The target was a histidine phosphatase family protein from Bacteroidales.

Target sequence: MTLYIVRHGQTKENVIRMLQGHMPGNLTELGKDQVRKTAEDLAKRNIRFKCIVSSDLKRAMDSAKIIADRLNLPVVPMTMLRERDWGTYTGTPLSEARDKFYKNGKWDFPLTEHPAETEDQILQRAKMAIAKLSELYPDDNIIVVTHGQFARNMFAANANCSYKEIESFANAEVRLLQK

Starting nanobody, numbered sequentially along the chain: QVQLVESGGGLVQAGGSLRLSCAASGLTSDNYVVAWFRRAPGKEREFVAAIVLSSGETYYADSVKGRFTISRDHAKNTVSLQMNSLRPEDTAVYYCAAVPYEENIDDDLDNEFAYWGQGTRVTVSA

Predicted complex (target, then binder):
């Protein structure tokens, strides 16, 4: 199994530095163009892709659709590929949330009815996602459309290291994850 | 050196209008996003409006859309927020902020607005 991990294109929420989490999100025109360029690059690799598996959040699905249209591939939504859940702090400006809750290299959110995902929780979800994809597509080349923090955690899980050792994803960047 | 100074705050009755200005010195190019945030008493800072200086593209929070207009005066190096149809819930300290515009915006937790003004108080009475 070879995974082609893609972060969605630029969103309006990225431009204003908001914690998006499980927000739908809206691609900018530049974001759409970024994904079109990525789709063209993937097409030029001459690889037989089985399908696109995408986070079901709007910004990821819209990115996946652009790639699917260029490559003539089906899109399979998968909630397990969603971004880190920021809980009740979803839509908070990053600066405000960081000042209050980011301490000693870790997020320390109060216990609420809808708490944010911990670093351990997102890493475990990434391990589960890789395992699920390996079960469904053991011998295939798969395009996976997901989010910046989750993509880093997929690579961290595969390398058995901290996500902080994984370089941040640019919008619409593709990286290979091979098991 | 980038410095941001807000002005135009004050007391206004509900239904009234107010114009805030952000004097932005040290922005020697159009490669910035300039935004307004606000903090009501006892609440977290929230996004209000933004403008991408290079393209003129604007963004608004749903709570202010149609009532507030962000604009830029190139000649004076200022960004303004025209606030119409003001409501008591618009009462807050309003902050101007700036960040370099980037085509690729990392999910790095350090990728936040770099420059902040000291704020200007807006009070909307019933």
């Amino acid at each position: 199994m070879t995974l082609y991990i893609v972060r969605h294109g630029q969103t309006k929420e990225n431009v204003i530095r908001m914690l998006q989490g499980h927000m739908p999100g809206n691609l900018t025109e530049l974001g759409k163009d970024q994904v079109r360029k990525t789709a063209e690059d993937l097409a030029k690799r001459n690889i037989r892709f089985k399908c696109i598996v995408s986070s079901d959040l709007k910004r990821a699905m819209d990115s996946a659709k652009i790639i699917a249209d260029r490559l003539n591939l089906p899109v399979v939504p998968m909630t397990m590929l969603r971004e880190r859940d920021w809980g009740t702090y979803t839509g908070t400006p990053l600066s405000e949330a960081r000042d209050k809750f980011y301490k000693n290299g870790k997020w320390d959110f109060p216990l609420t009815e809808h708490p944010a995902e911990t670093e351990d929780q997102i890493l475990q979800r990434a391990k589960m996602a890789i395992a699920k994809l390996s079960e469904l597509y053991p011998d295939d080349n798969i395009i996976v459309v997901t989010h910046g923090q989750f993509a880093r955690n997929m690579f961290a899980a595969n390398a058995n290291c901290s996500y902080k050792e994984i370089e941040s994803f640019a919008n619409a960047e593709v990286r290979l994850l091979q098991k | 050196q980038v410095q941001l100074v807000e002005s135009g705050g004050g007391l206004v009755q509900a239904g009234g209008s107010l114009r805030l200005s952000c004097a932005a010195s040290g922005l020697t190019s159009d490669n910035y996003v300039v935004a307004w945030f606000r903090r009501a008493p006892g609440k977290e800072r929230e996004f209000v409006a933004a403008i991408v200086l290079s393209s003129g593209e604007t963004y608004y929070a749903d709570s202010v859309k149609g009532r507030f207009t962000i604009s830029r005066d190139h000649a004076k190096n200022t960004v303004s927020l025209q606030m119409n149809s003001l409501r008591p819930e618009d009462t807050a300290v309003y902050y101007c902020a700036a960040v370099p515009y980037e085509e690729n915006i990392d999910d790095d937790l350090d990728n936040e607005f770099a420059y902040w003004g000291q704020g200007t108080r807006v009070t909307v009475s019933a």

All structures and outcomes here reflect a model's prediction of the interface, not a laboratory measurement.

The first mutant, p.Tyr101Pro + p.Asp106Arg + p.Asp110Ser in the binder's CDR3, was predicted to bind worse than the start, which remained the working design. Arg106 added a salt bridge to target Glu167 but lay near the like-charged target Arg175, while positions 101 and 110 lost their faint contacts. No single edit could be blamed.

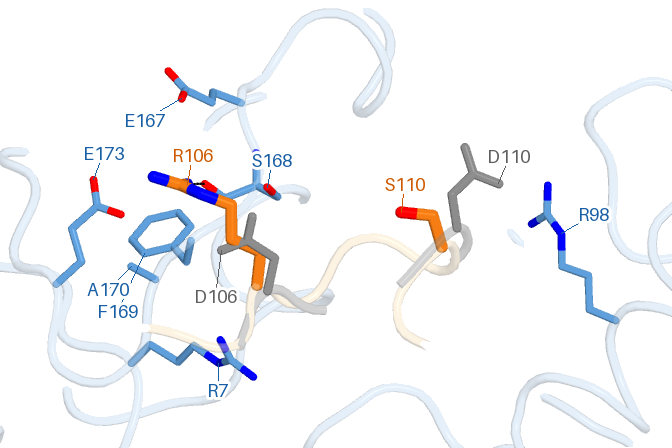
p.Asp106Arg and p.Asp110Ser near target Arg98, Glu167 and Ser168, with old side chains gray, new ones orange and target residues blue. In every panel, a dashed line is a polar contact in that particular model; a bond that most other predictions lack is treated as absent in the text.

With p.Tyr101Ile, predicted affinity fell sharply. The tyrosine had only grazed target Gln10 and Leu30, yet the mutant could not be placed reliably. Such light contacts did not explain the loss; a β-branched residue may have disturbed the loop's shape.

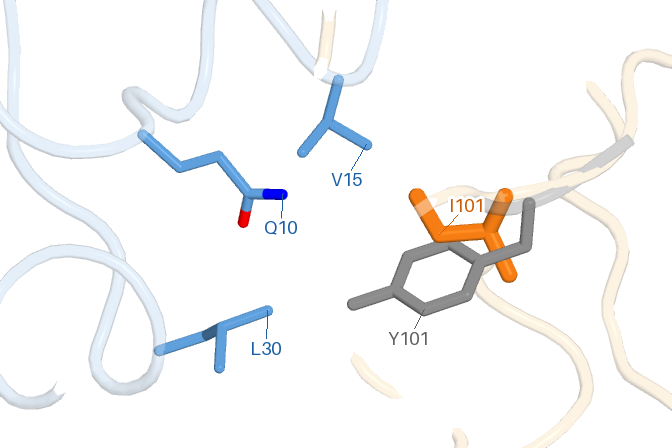
p.Tyr101Ile beside target Gln10, Val15 and Leu30.

The combination p.Tyr59Val + p.Ile105Trp + p.Asn111Glu was predicted to be strongly deleterious and gave no dependable complex. In CDR2, Tyr59 had rested against target Lys12, Val15 and Ile16, while binder Ile105 had nestled among target Gln10, Asn14, Val15 and Arg17. Tryptophan may have been too bulky there, though it was not tested alone.

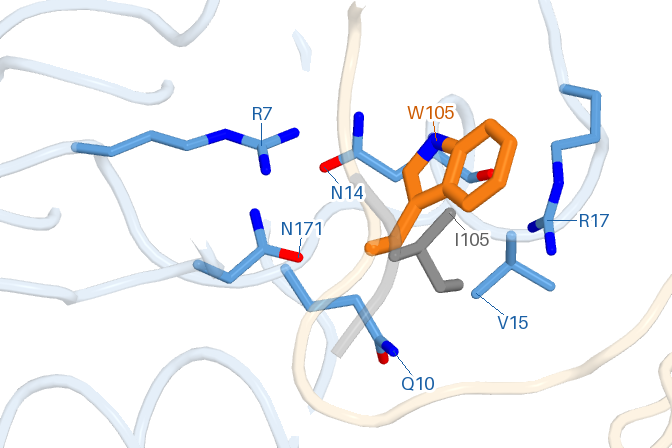
p.Ile105Trp among target Arg7, Asn14, Arg17 and Asn171.

The CDR3 edit p.Asn104Gly was predicted to impair binding. Packing against target Ala170 faded, and the neighboring binder Glu103 lost its backbone hydrogen bonds to target Gln10 and Gln34. Glycine's flexibility plausibly loosened this stretch of the loop.

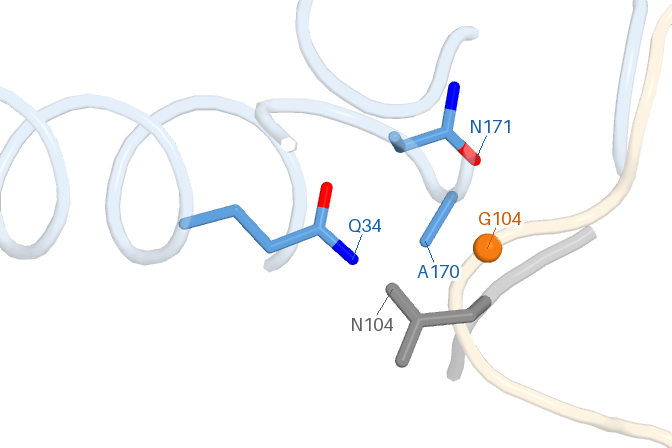
p.Asn104Gly with target Gln34, Ala170 and Asn171.

Predicted affinity fell with p.Tyr59Phe + p.Asp106Glu + p.Asp107Arg. Binder Asp107 had formed a salt bridge with target Arg7 and hydrogen bonds to the backbone of target Gly148 and Gln149. Arginine gave these up and put a positive charge beside Arg7, a likely cost, although binder Phe59 also slipped off target Val15 and Ile16.

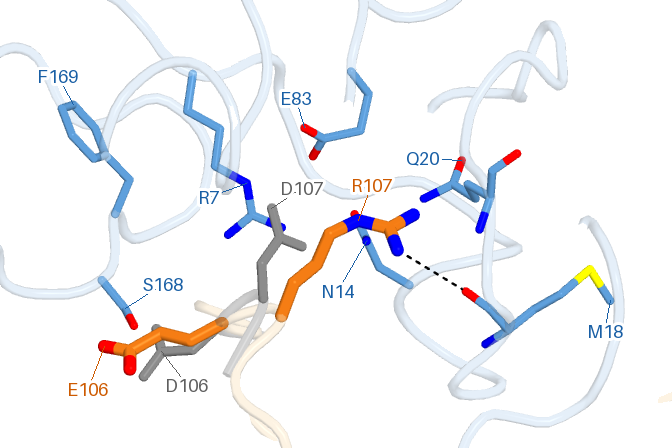
p.Asp107Arg and p.Asp106Glu near target Arg7, Met18 and Ser168.

The mutant p.Glu103Ser + p.Asp108Tyr + p.Leu109Tyr was predicted to bind worse. Binder Glu103 had lain against target Leu30, and binder Leu109 against target Leu94, Tyr102 and Trp107, whereas position 108 had made little contact. The new placement was too uncertain to show which change mattered.

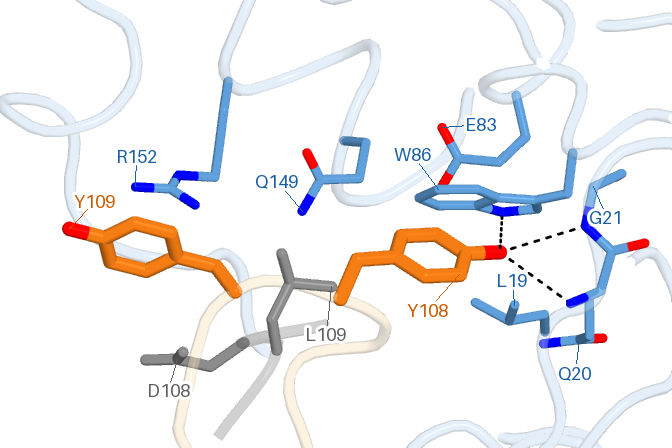
p.Leu109Tyr and p.Asp108Tyr near target Trp86, Gln149 and Arg152.

On its own, p.Glu103Phe was predicted to impair binding severely, leaving no trustworthy binding mode. Glutamate's hydrogen bonds to target Gln10 and Gln34 had come from its backbone, which phenylalanine also has, so the rigid ring may have kept that backbone from seating.

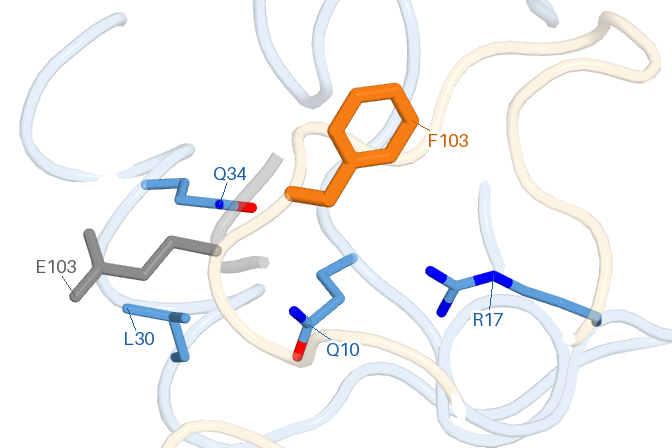
p.Glu103Phe, overlaid on the earlier pose, with target Gln10, Leu30 and Gln34.

The edit p.Leu109Met was predicted to be neutral and was not kept. Methionine only brushed target Leu94, giving up leucine's packing with target Tyr102 and Trp107, while binder Phe47 gained contact with target Met18. Leucine's exact fit therefore seemed dispensable.

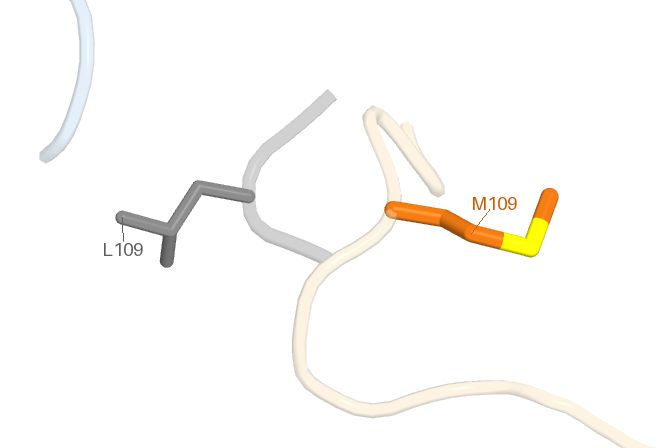
p.Leu109Met, with the old binder overlaid on the new pose.

With p.Glu102Arg in CDR3, predicted affinity rose, and this mutant became the working design. Glutamate had scarcely reached target Gln10, whereas arginine's backbone hydrogen-bonded to it. Binder framework residues Glu44, Arg45 and Phe47 gained packing against target Thr92, Pro93 and Met18, respectively. Because the new positive charge sat near target Arg17, better seating was a likelier explanation than local charge attraction.

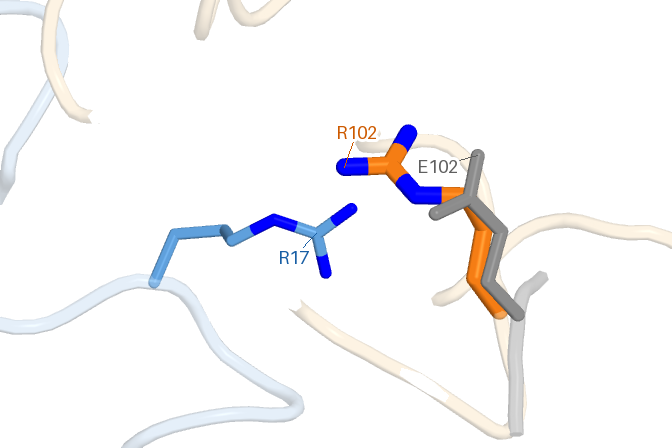
p.Glu102Arg beside target Arg17.

On that background, p.Asp107Ser was predicted to bind far worse. In the working design, the aspartate had fitted against target Gly148, Arg152 and Ser168 and hydrogen-bonded to the backbone of target Gln149 and Phe169. Serine made only glancing contact with target Arg7 and Leu94, and probably lacked the reach and charge to hold that network.

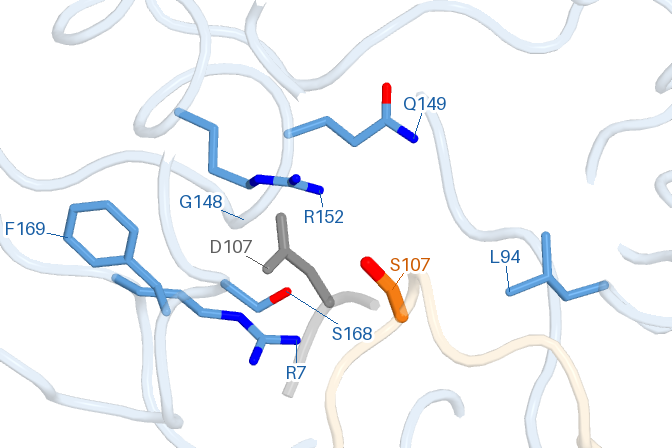
p.Asp107Ser among target Gly148, Gln149, Arg152 and Phe169.

The edit p.Glu103Trp brought a steep fall in predicted affinity. The contacts with target Gln10, Leu30 and Gln34 gave way to an unresolved arrangement. As with phenylalanine, the result suggested that this site could not accommodate a large aromatic side chain.

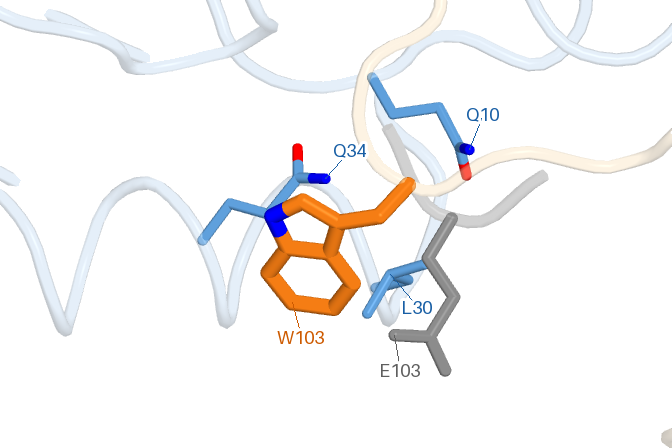
p.Glu103Trp with target Gln10, Leu30 and Gln34.

Together, p.Tyr59Leu + p.Ile105Val + p.Asp107Glu were predicted to be deleterious. Leu59 kept its contacts, but Val105 lost target Val15 and the hydrogen bond to target Asn171. Glu107 lost aspartate's network and sat near the like-charged target Glu83. Keeping the charge at 107 did not preserve its contacts here, although the edits' effects could not be separated.

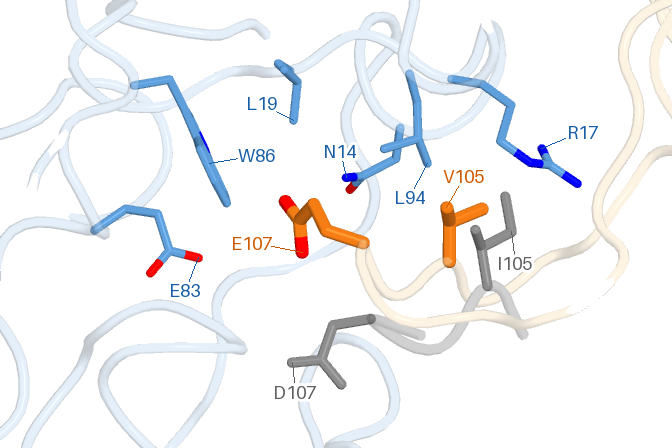
p.Asp107Glu and p.Ile105Val near target Asn14, Arg17 and Glu83, with the old binder overlaid on the new pose.

In CDR2, p.Tyr59Thr was predicted to impair binding. Threonine still reached target Lys12 but no longer target Val15, and binder Ile105 lost Val15 as well. The short polar side chain apparently covered this helix less well than a ring.

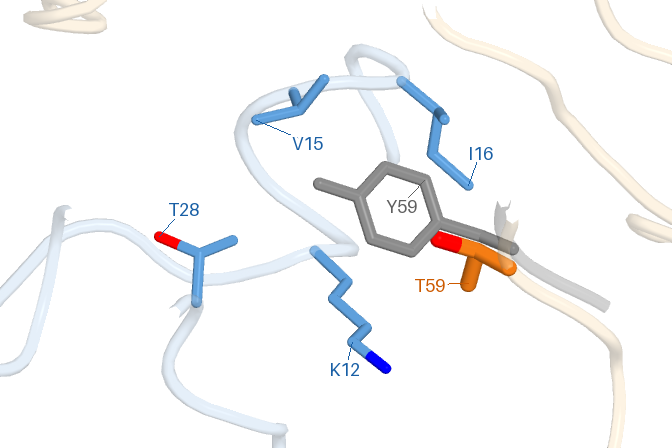
p.Tyr59Thr beside target Lys12, Val15 and Ile16.

For p.Tyr59Val + p.Ile105Asp + p.Phe113His, predicted affinity fell greatly, and no credible complex emerged. Aspartate at 105 would have put a charge where isoleucine had packed against target Asn14, Val15 and Arg17. Losing the ring at 59 may also have hurt, while binder Phe113 had only skimmed target Ser95.

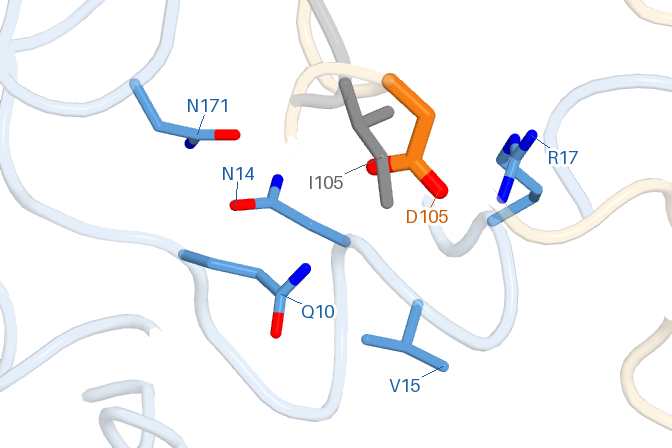
p.Ile105Asp, overlaid on the earlier pose, with target Asn14, Val15 and Arg17.

The charge reversal p.Arg102Asp was predicted to be deleterious. The backbone hydrogen bond to target Gln10 disappeared, as did the bond from binder Asn104 to target Asn171. An acid might have seemed the natural partner for target Arg17, but both acids ranked below arginine, perhaps through their effect on loop geometry.

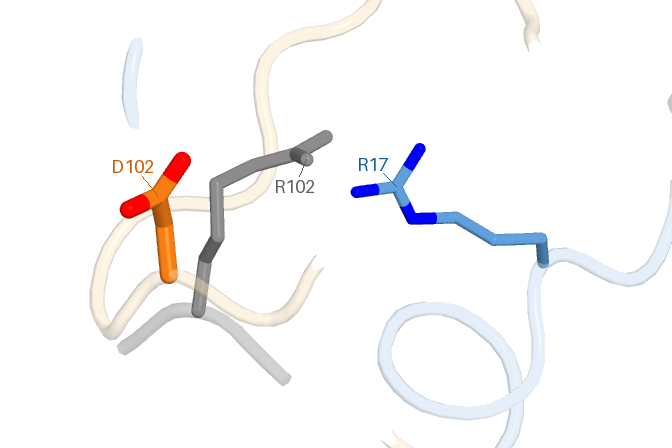
p.Arg102Asp beside target Arg17.

The mutant p.Tyr59Trp + p.Tyr101Ser + p.Asp110Glu was predicted to bind better and became the working design. Trp59 covered target Ile16 in addition to Lys12 and Val15. Binder Ser101 lost tyrosine's contact with target Val15, and Glu110 stayed against target Tyr102 without aspartate's hydrogen bonds. The broader indole ring was a plausible source of the gain, but no mutant isolated it.

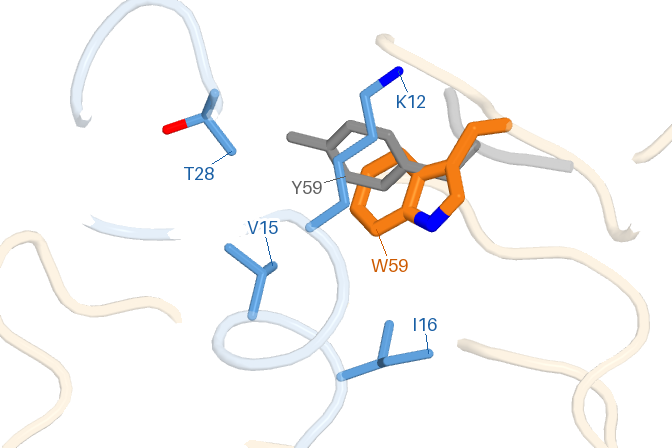
p.Tyr59Trp with target Lys12, Val15, Ile16 and Thr28.

Next, p.Trp59Tyr + p.Arg102Glu + p.Asn104Lys was predicted to impair binding heavily, with no reliable placement. Two edits restored starting residues, and lysine replaced an asparagine that had touched target Ala170 and bonded to the backbone of target Asn171. A long cation may have fitted poorly there, but the reversions could have contributed.

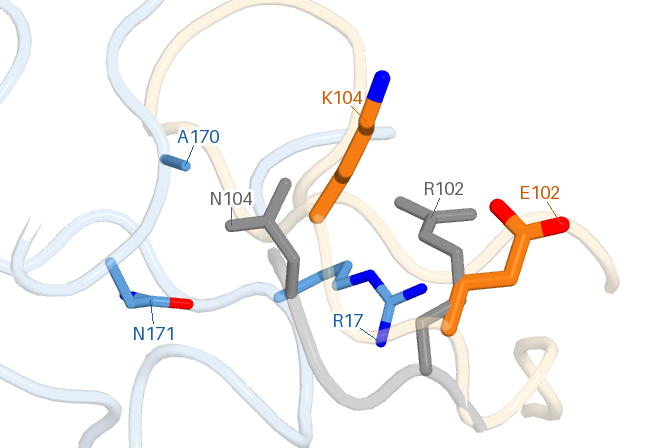
p.Asn104Lys and p.Arg102Glu, overlaid on the earlier pose, with target Arg17, Ala170 and Asn171.

The reversion p.Ser101Tyr was predicted to improve binding and was kept. Tyrosine regained target Val15, where serine had made no lasting contact. Binder Phe37 and Ala50 also closed onto target Ile16, and Phe37 onto target Met18, suggesting a snugger fit across this hydrophobic patch.

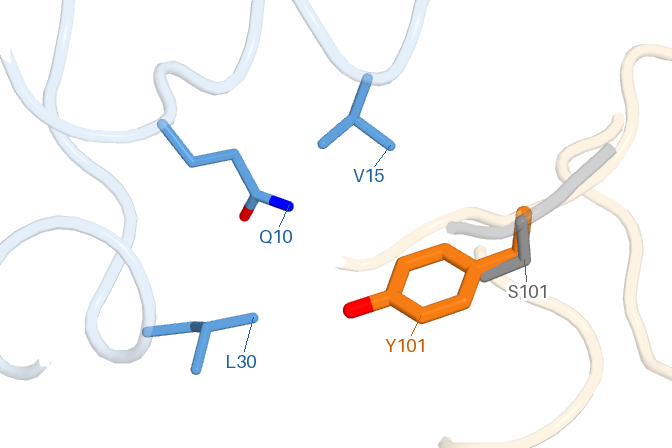
p.Ser101Tyr beside target Gln10, Val15 and Leu30.

That mutant was the best overall. It differed from the start by p.Tyr59Trp + p.Glu102Arg + p.Asp110Glu and was predicted to bind far better, with a confidently modelled interface.

Final sequence: QVQLVESGGGLVQAGGSLRLSCAASGLTSDNYVVAWFRRAPGKEREFVAAIVLSSGETWYADSVKGRFTISRDHAKNTVSLQMNSLRPEDTAVYYCAAVPYRENIDDDLENEFAYWGQGTRVTVSA

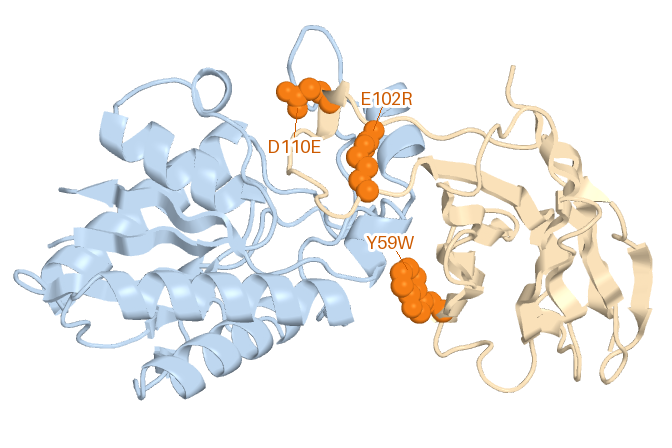
The whole final complex, with the target pale blue, the binder pale orange and the side chains that differ from the start as orange spheres.

The predictions favored a binder anchored by CDR3 positions 102 to 107, with side chains that let the loop's backbone hydrogen-bond to target Arg7, Gln10, Gln34 and Asn171. Single edits supported arginine over either acid at 102, glutamate over aromatics at 103, asparagine over glycine at 104, and aspartate over serine at 107, where it engaged the backbone of target Gln149 and Phe169. Isoleucine appeared to suit 105, though its replacements were tried only in combination.

Around that anchor, the predictions favored aromatic cover for the target helix bearing Lys12, Val15 and Ile16: tyrosine at binder position 101 and a large ring at 59, with tryptophan's benefit never separated from that of binder Glu110. Position 109 accepted leucine or methionine. The unedited framework supplied further contacts, with Phe37 and Phe47 against target Ile16 and Met18, and salt bridges from Glu44 to target Lys100 and from Arg45 to target Glu96. The choices to avoid were threonine at 59, isoleucine or serine at 101, acids at 102, aromatics at 103, glycine at 104 and serine at 107. On the weaker evidence of combined edits, the predictions also disfavored bulk or negative charge at 105, lysine at 104 and longer side chains at 107.